Designing a nanobody against a Clostridium STAS domain-containing protein

The surface this nanobody covers on its target, a STAS domain-containing protein from Clostridium, is almost entirely helical. It is formed by two stretches of the chain that mix nonpolar side chains with polar and charged ones.

Target sequence: MKKHEINLDKGKKELGVKVWGMYEEKDAKSFIEEFQKTASAIQPSEYTLSFDCKELKVSTRDMVPMLEGCFKMYKDLNFNKVIINAGNNATLKMQFTRIARNAGLDAKIM

Starting nanobody sequence: EVQLVESGGGVVQPGGSLRLSCAASGFTFGDFIMSWVRQAPGKGPEWVSYIFGISGRTRYADSVKGRFTISRDNSKNTLYLQMNSLRPEDTALYYCAKPLFPGENGDYDLSSQGTLVTVSS

Every structure and every effect on binding described here is computed, not measured. Residues are numbered sequentially along each chain, not by an antibody scheme. The starting nanobody cannot be placed on the target with confidence, so its contacts are unknown. Each design is made from the best design so far and compared with it.

1. Problem: Assume G30R is introduced in the binder's CDR1 loop, at a glycine with no established partner. Is binding predicted to drop? Solution: No, it is predicted to stay about level. The placement remains uncertain, so no contact can be assigned to the arginine. The position seems to tolerate a long, charged side chain, but the mutation is not kept.

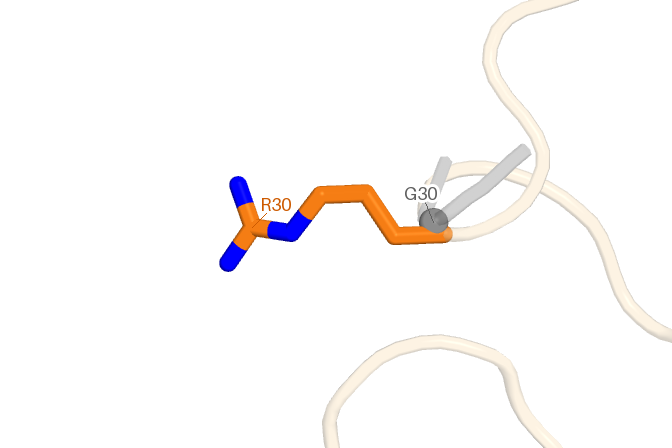
G30R is shown with no target residue near enough to draw; close-ups color the old side chain gray, the new one orange and target residues blue. Only one of the repeated predictions is pictured each time, with dashes for its possible hydrogen bonds; the description keeps to bonds found in a majority of the models.

2. Problem: P102D replaces a CDR3 proline whose contacts are unknown. Is it a predicted upgrade? Solution: No, a downgrade, and the proline stays. No reliable pose emerges to explain why. Proline restricts the backbone, so one possibility is that the loop needs that stiffness.

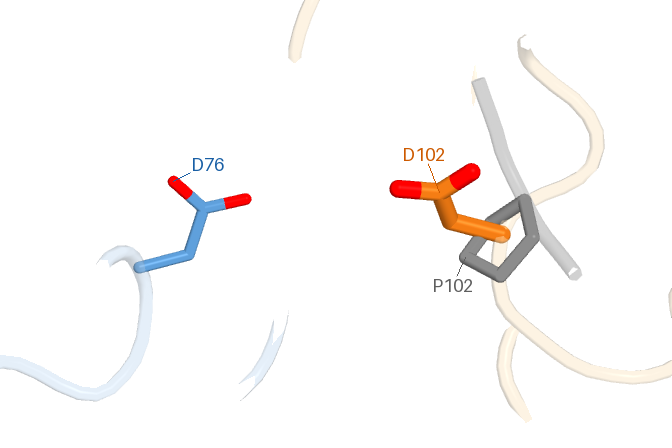
P102D is shown with target D76, the old binder laid onto the new pose.

3. Problem: I33N changes an isoleucine at the end of CDR1, also without known partners. Would it be a step backward? Solution: Yes, predicted binding worsens, and the mutation is dropped. The asparagine's contacts are unclear. It is close to isoleucine in size but polar, which suggests that nonpolar character matters here.

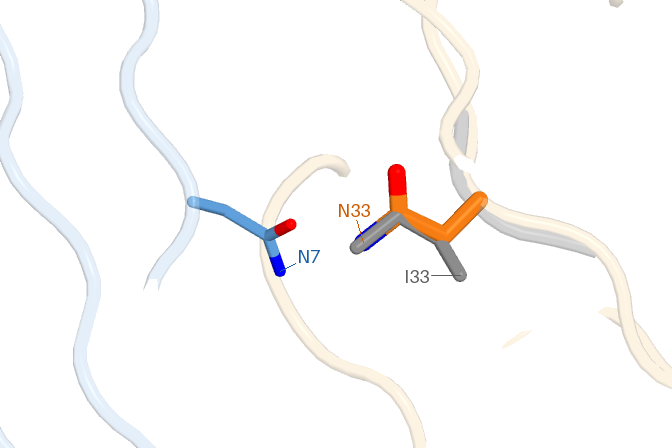
I33N is shown with target N7, the old binder superimposed on the new pose.

4. Problem: Assume F32N replaces a CDR1 phenylalanine whose contacts are unresolved. Is binding predicted to drop? Solution: Yes, it is predicted to drop, so the phenylalanine stays. The complex is still uncertain. A small amide may be unable to supply the ring's packing, whether within the binder or against the target.

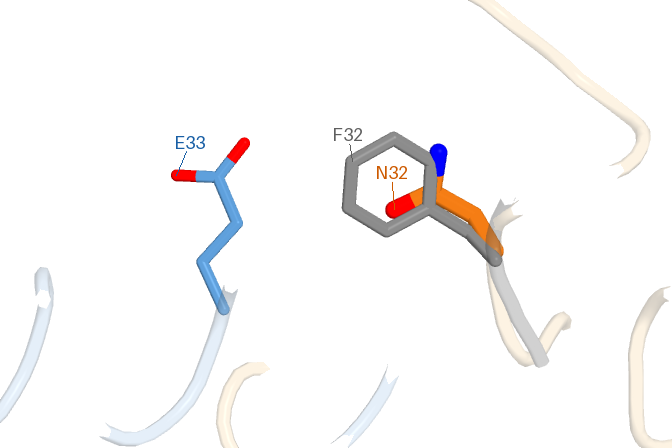
F32N is shown with target E33.

5. Problem: F52V alters a CDR2 phenylalanine with no assigned contacts. Is it a predicted upgrade? Solution: No, a downgrade, and it is discarded. There is no dependable pose to inspect, but valine is also nonpolar, so the ring's size or flat shape may be what counts.

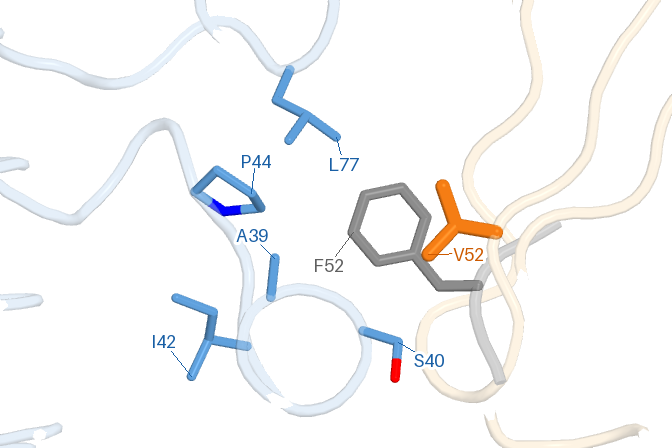
F52V is shown with target A39, S40, I42, P44 and L77.

6. Problem: Would N105Y, at a CDR3 asparagine with unknown partners, be a step backward? Solution: No, the prediction is more like standing still. The binder remains unsettled, and the aromatic ring apparently finds nothing useful to do. The starting sequence is still the best design so far.

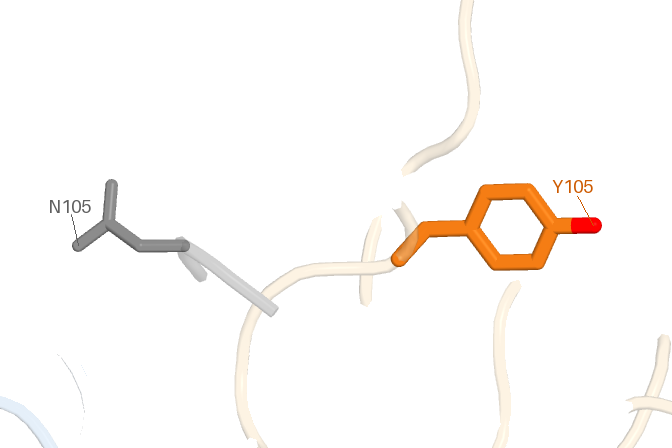
N105Y is shown with the old binder laid onto the new pose and no target residue close enough to draw.

7. Problem: Assume L100D and F101M are introduced together in CDR3, where neither old residue has defined contacts. Is binding predicted to drop? Solution: Yes, it is predicted to drop, and neither is kept. The placement stays doubtful. Adding a charge and removing a ring may spoil a hydrophobic patch, though the two effects cannot be separated.

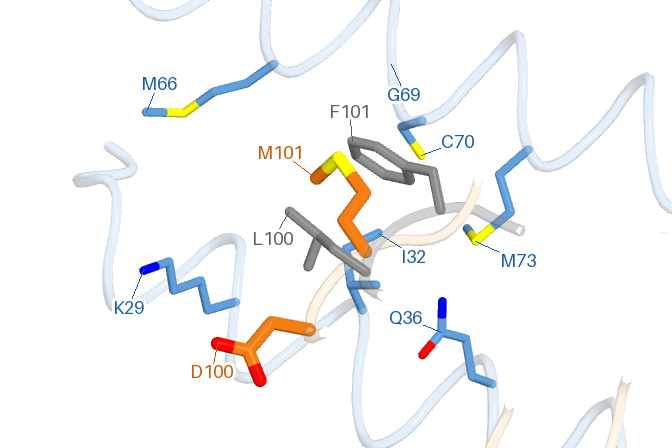
L100D and F101M are shown with target K29, I32, Q36, M66, G69, C70 and M73.

8. Problem: F101N and G103F effectively move a phenylalanine along CDR3, between positions with unresolved contacts. Is the pair a predicted upgrade? Solution: No, a downgrade, and both are dropped. No trustworthy contacts appear. Perhaps the ring is needed where it was, or the loop has no room for it at the new site.

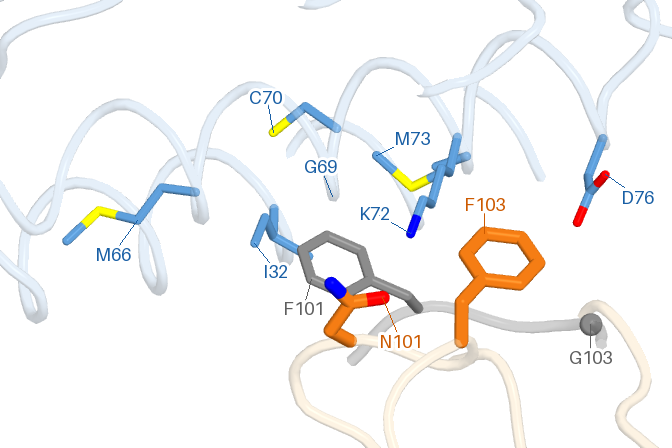
F101N and G103F are shown with target I32, M66, G69, C70, K72, M73 and D76.

9. Problem: D31Q in CDR1 and G103Q in CDR3 replace residues without known partners. Would they be a step backward? Solution: No, predicted binding roughly stands still, and the pair is not carried forward. The pose is again uncertain. Neither the acid nor the glycine appears essential in this sequence, although opposing effects could cancel.

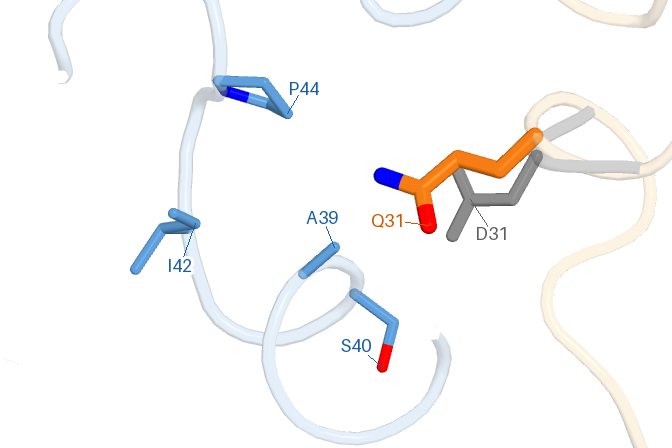
D31Q is shown with target A39, S40, I42 and P44, the old binder overlaid on the new pose.

10. Problem: Assume F101V and P102G shrink neighboring CDR3 residues whose contacts are undetermined. Is binding predicted to drop? Solution: Yes, it is predicted to drop, and both original residues stay. The binder still has no reliable placement. A smaller nonpolar surface, a looser backbone or both could be responsible.

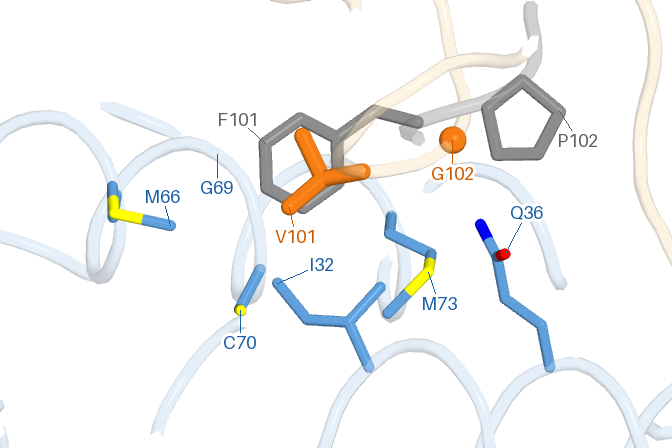
F101V and P102G are shown with target I32, Q36, M66, G69, C70 and M73.

11. Problem: L100H and P102W put aromatic rings at two CDR3 positions with no established contacts. Is this a predicted upgrade? Solution: No, a downgrade, and it is set aside. The pose is too uncertain to show a cause, but extra bulk seems a poor substitute for the shapes of leucine and proline.

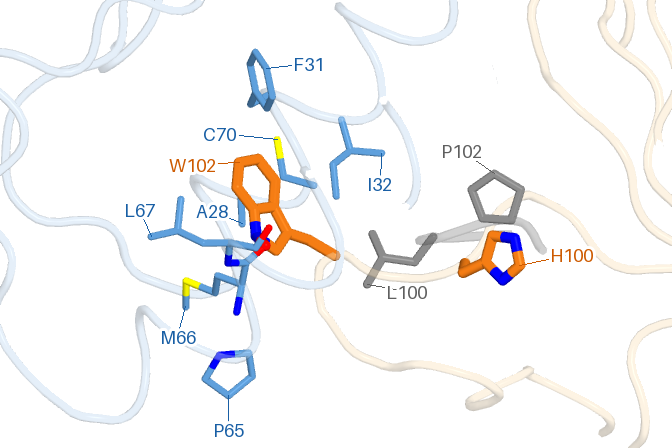
L100H and P102W are shown with target A28, F31, I32, P65, M66, L67 and C70, the old binder laid onto the new pose.

12. Problem: S55A removes the hydroxyl from a CDR2 serine whose partners are unknown. Would it be a step backward? Solution: No, it is a predicted step forward and becomes the best design so far. The binder now takes a confident pose, with the backbone of its A55 hydrogen-bonded to the backbone of target S40. Because that bond uses no side chain, alanine may help indirectly, by favoring a suitable loop shape or removing a polar group that is costly to bury.

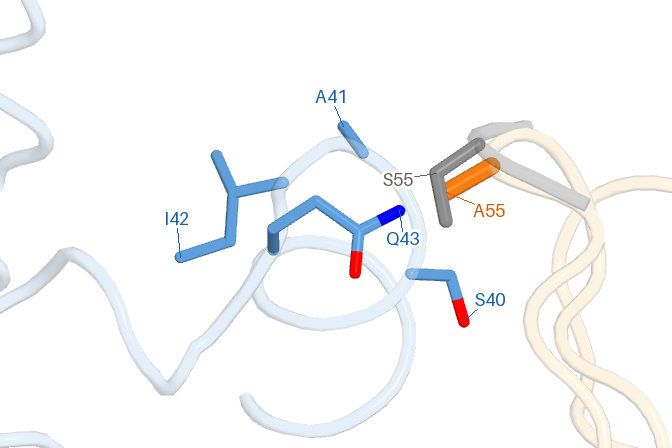
S55A is shown with target S40, A41, I42 and Q43.

13. Problem: Assume R57T and N105P are introduced. Binder R57, in CDR2, hydrogen-bonds to the backbone of target L77, while binder N105 rests against target K72. Is binding predicted to drop? Solution: No, it is predicted to rise, and both mutations are carried forward. T57 hydrogen-bonds to target Q43, P105 has no lasting target contact, and binder G53 gains a backbone hydrogen bond to target S40. The shorter threonine may let CDR2 settle closer and the proline may stiffen CDR3, but neither can be credited alone.

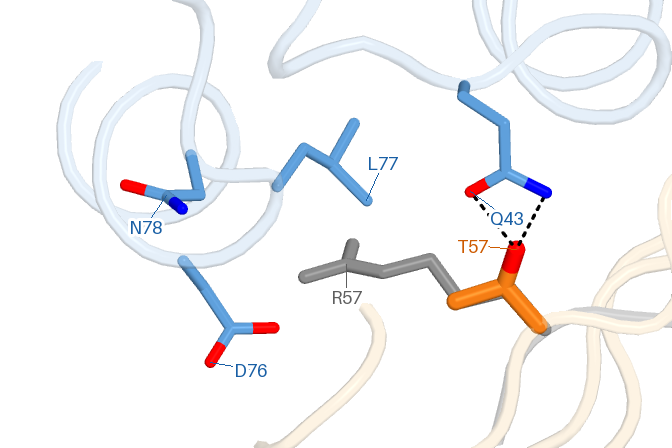
R57T is shown with target Q43, D76, L77 and N78.

14. Problem: P102L replaces the CDR3 proline that now lies against target Q36 and M73. Is it a predicted upgrade? Solution: No, a downgrade, and it is not kept. Leucine touches target M73 and L77, binder I33 reaches target S40, and binder K98 forms a salt bridge with target E33. However, binder F101 loses its contact with target M73, and binder D109 approaches the like charge of target E33. As with P102D, losing proline's constraint may disturb the loop, outweighing the new contacts.

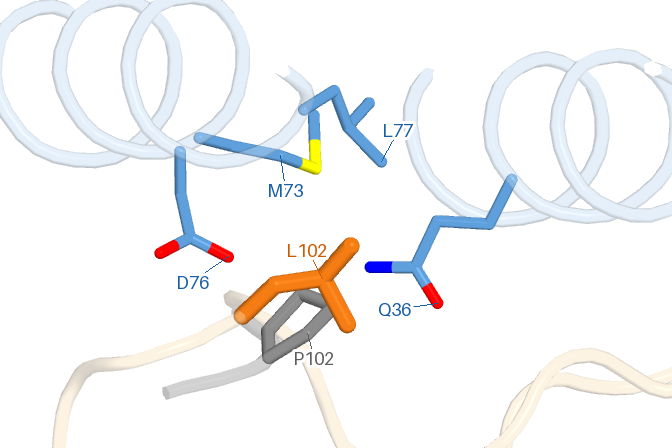
P102L is shown with target Q36, M73, D76 and L77.

15. Problem: Binder R59, just past CDR2, hydrogen-bonds to the backbone of target D76. Binder L100 sits against target I32 and M66 and makes a backbone hydrogen bond to target Q36. Would R59A with L100F be a step backward? Solution: Yes, predicted binding worsens greatly, and both are rejected. The binder can no longer be placed reliably. Alanine cannot make arginine's hydrogen bond, and phenylalanine may fit poorly in leucine's space; either or both could explain the loss.

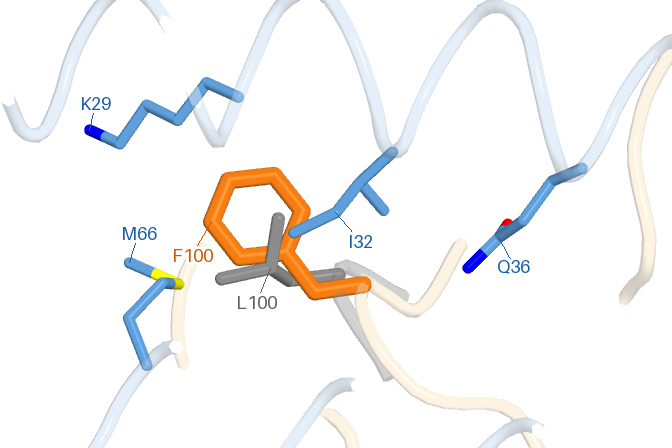
L100F is shown with target K29, I32, Q36 and M66.

16. Problem: Assume K98D is introduced at the base of CDR3, where the lysine only grazes target E33. Is binding predicted to drop? Solution: Yes, it is predicted to drop sharply, so the lysine stays. The well-defined pose disappears. So slight a contact hardly explains this, but the reversed charge may repel target E33 or unsettle the binder's own loop.

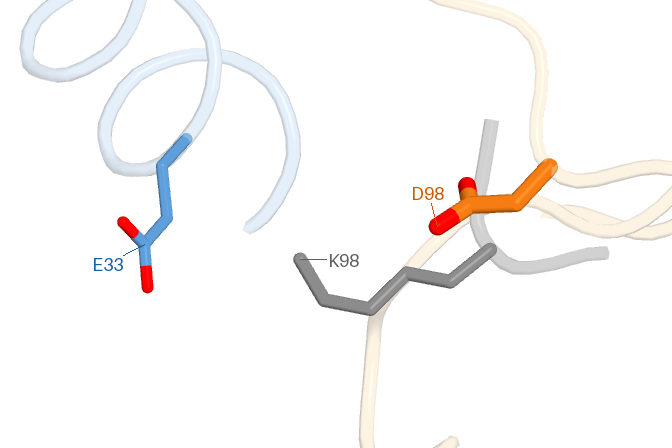
K98D is shown with target E33.

17. Problem: F29I changes a CDR1 phenylalanine that makes no consistent contact with the target. Is it a predicted upgrade? Solution: Yes, a large upgrade, and it becomes the best design so far. Isoleucine has no consistent target contact either, yet binder F32 now leans on target K37, and binder I33 gains packing and a backbone hydrogen bond with target Q36. Meanwhile, binder D31 loses its salt bridge with target K37, binder F52 its contact with target P44, and binder G53 its hydrogen bond to target S40. Position 29 usually points into the nanobody's core, so the mutation probably works by reshaping CDR1 from beneath.

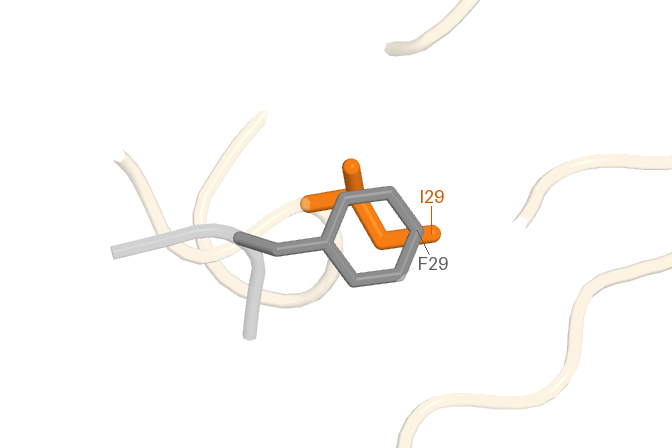
F29I is shown with no target residue near enough to draw.

18. Problem: Binder I33 nestles against target Q36 and M73 and makes a backbone hydrogen bond to that glutamine, which binder P99 in CDR3 only brushes. Would I33Q with P99N be a step backward? Solution: Yes, predicted binding worsens greatly, and neither is kept. Q33 retains the backbone bond but loses the packing, and N99 still only brushes target Q36. Binder Y50 and R59 lose their hold on target D76, and binder E104 comes near that residue's like charge, although binder P102 gains contact with target Q36 and L77. A need for nonpolar packing at position 33 would fit I33N too, but the lost proline may share the blame.

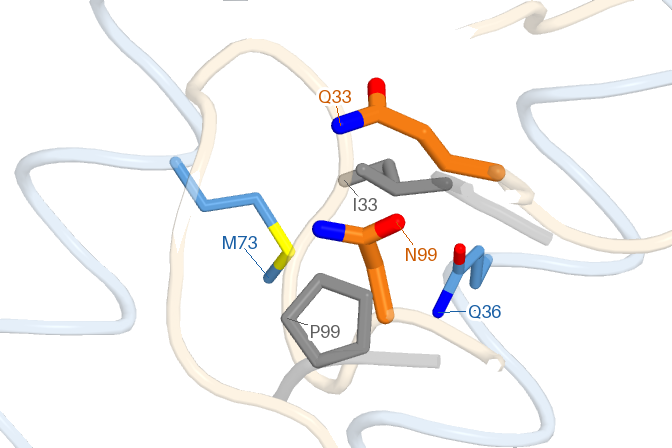
I33Q and P99N are shown with target Q36 and M73.

The best design overall is design 17, which carries F29I, S55A, R57T and N105P. It is predicted to bind far better than the starting nanobody, with a confidently modelled interface.

Final sequence: EVQLVESGGGVVQPGGSLRLSCAASGFTIGDFIMSWVRQAPGKGPEWVSYIFGIAGTTRYADSVKGRFTISRDNSKNTLYLQMNSLRPEDTALYYCAKPLFPGEPGDYDLSSQGTLVTVSS

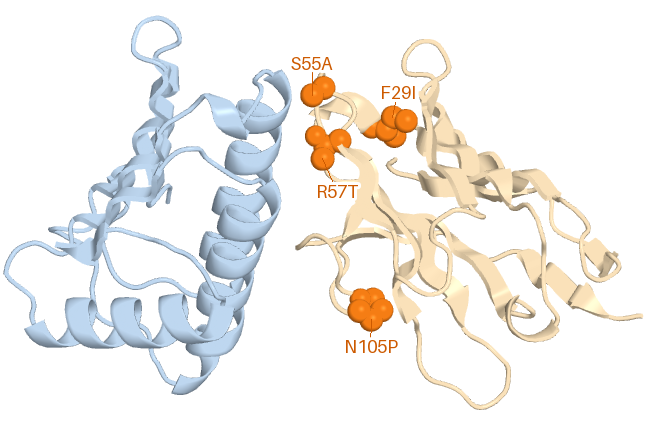
The whole final complex is shown with the target pale blue, the binder pale orange and the side chains that differ from the start as orange spheres.

Against this target, the predictions favor a nonpolar stretch of CDR3 laid across the helices. Binder F101 covers target I32, M66, G69, C70 and M73, and binder P102 meets target M73 and D76. Binder L100 lies against target K29 and makes a backbone hydrogen bond to target Q36. Every design that alters these binder residues fares worse, though only position 102 is tested alone.

In the other loops, the predictions favor aromatic rings at binder positions 32 (against target E33 and K37) and 52 (against target Q36, A39, S40 and L77), and isoleucine at 33 (against target Q36 and M73). The side chains of binder Y50 and R59 supply hydrogen bonds to target D76, while binder D31 and I54 pair backbone to backbone with target K37 and S40, respectively. Loop shape appears to matter alongside direct contact: isoleucine at 29, alanine at 55 and the combination of threonine at 57 with proline at 105 are all favored.

The changes to avoid in the binder, according to the predictions, are polar replacements at 32 or 33, shrinking the ring at 52, a negative charge at 98, and disturbing the leucine, phenylalanine and proline at 100 to 102.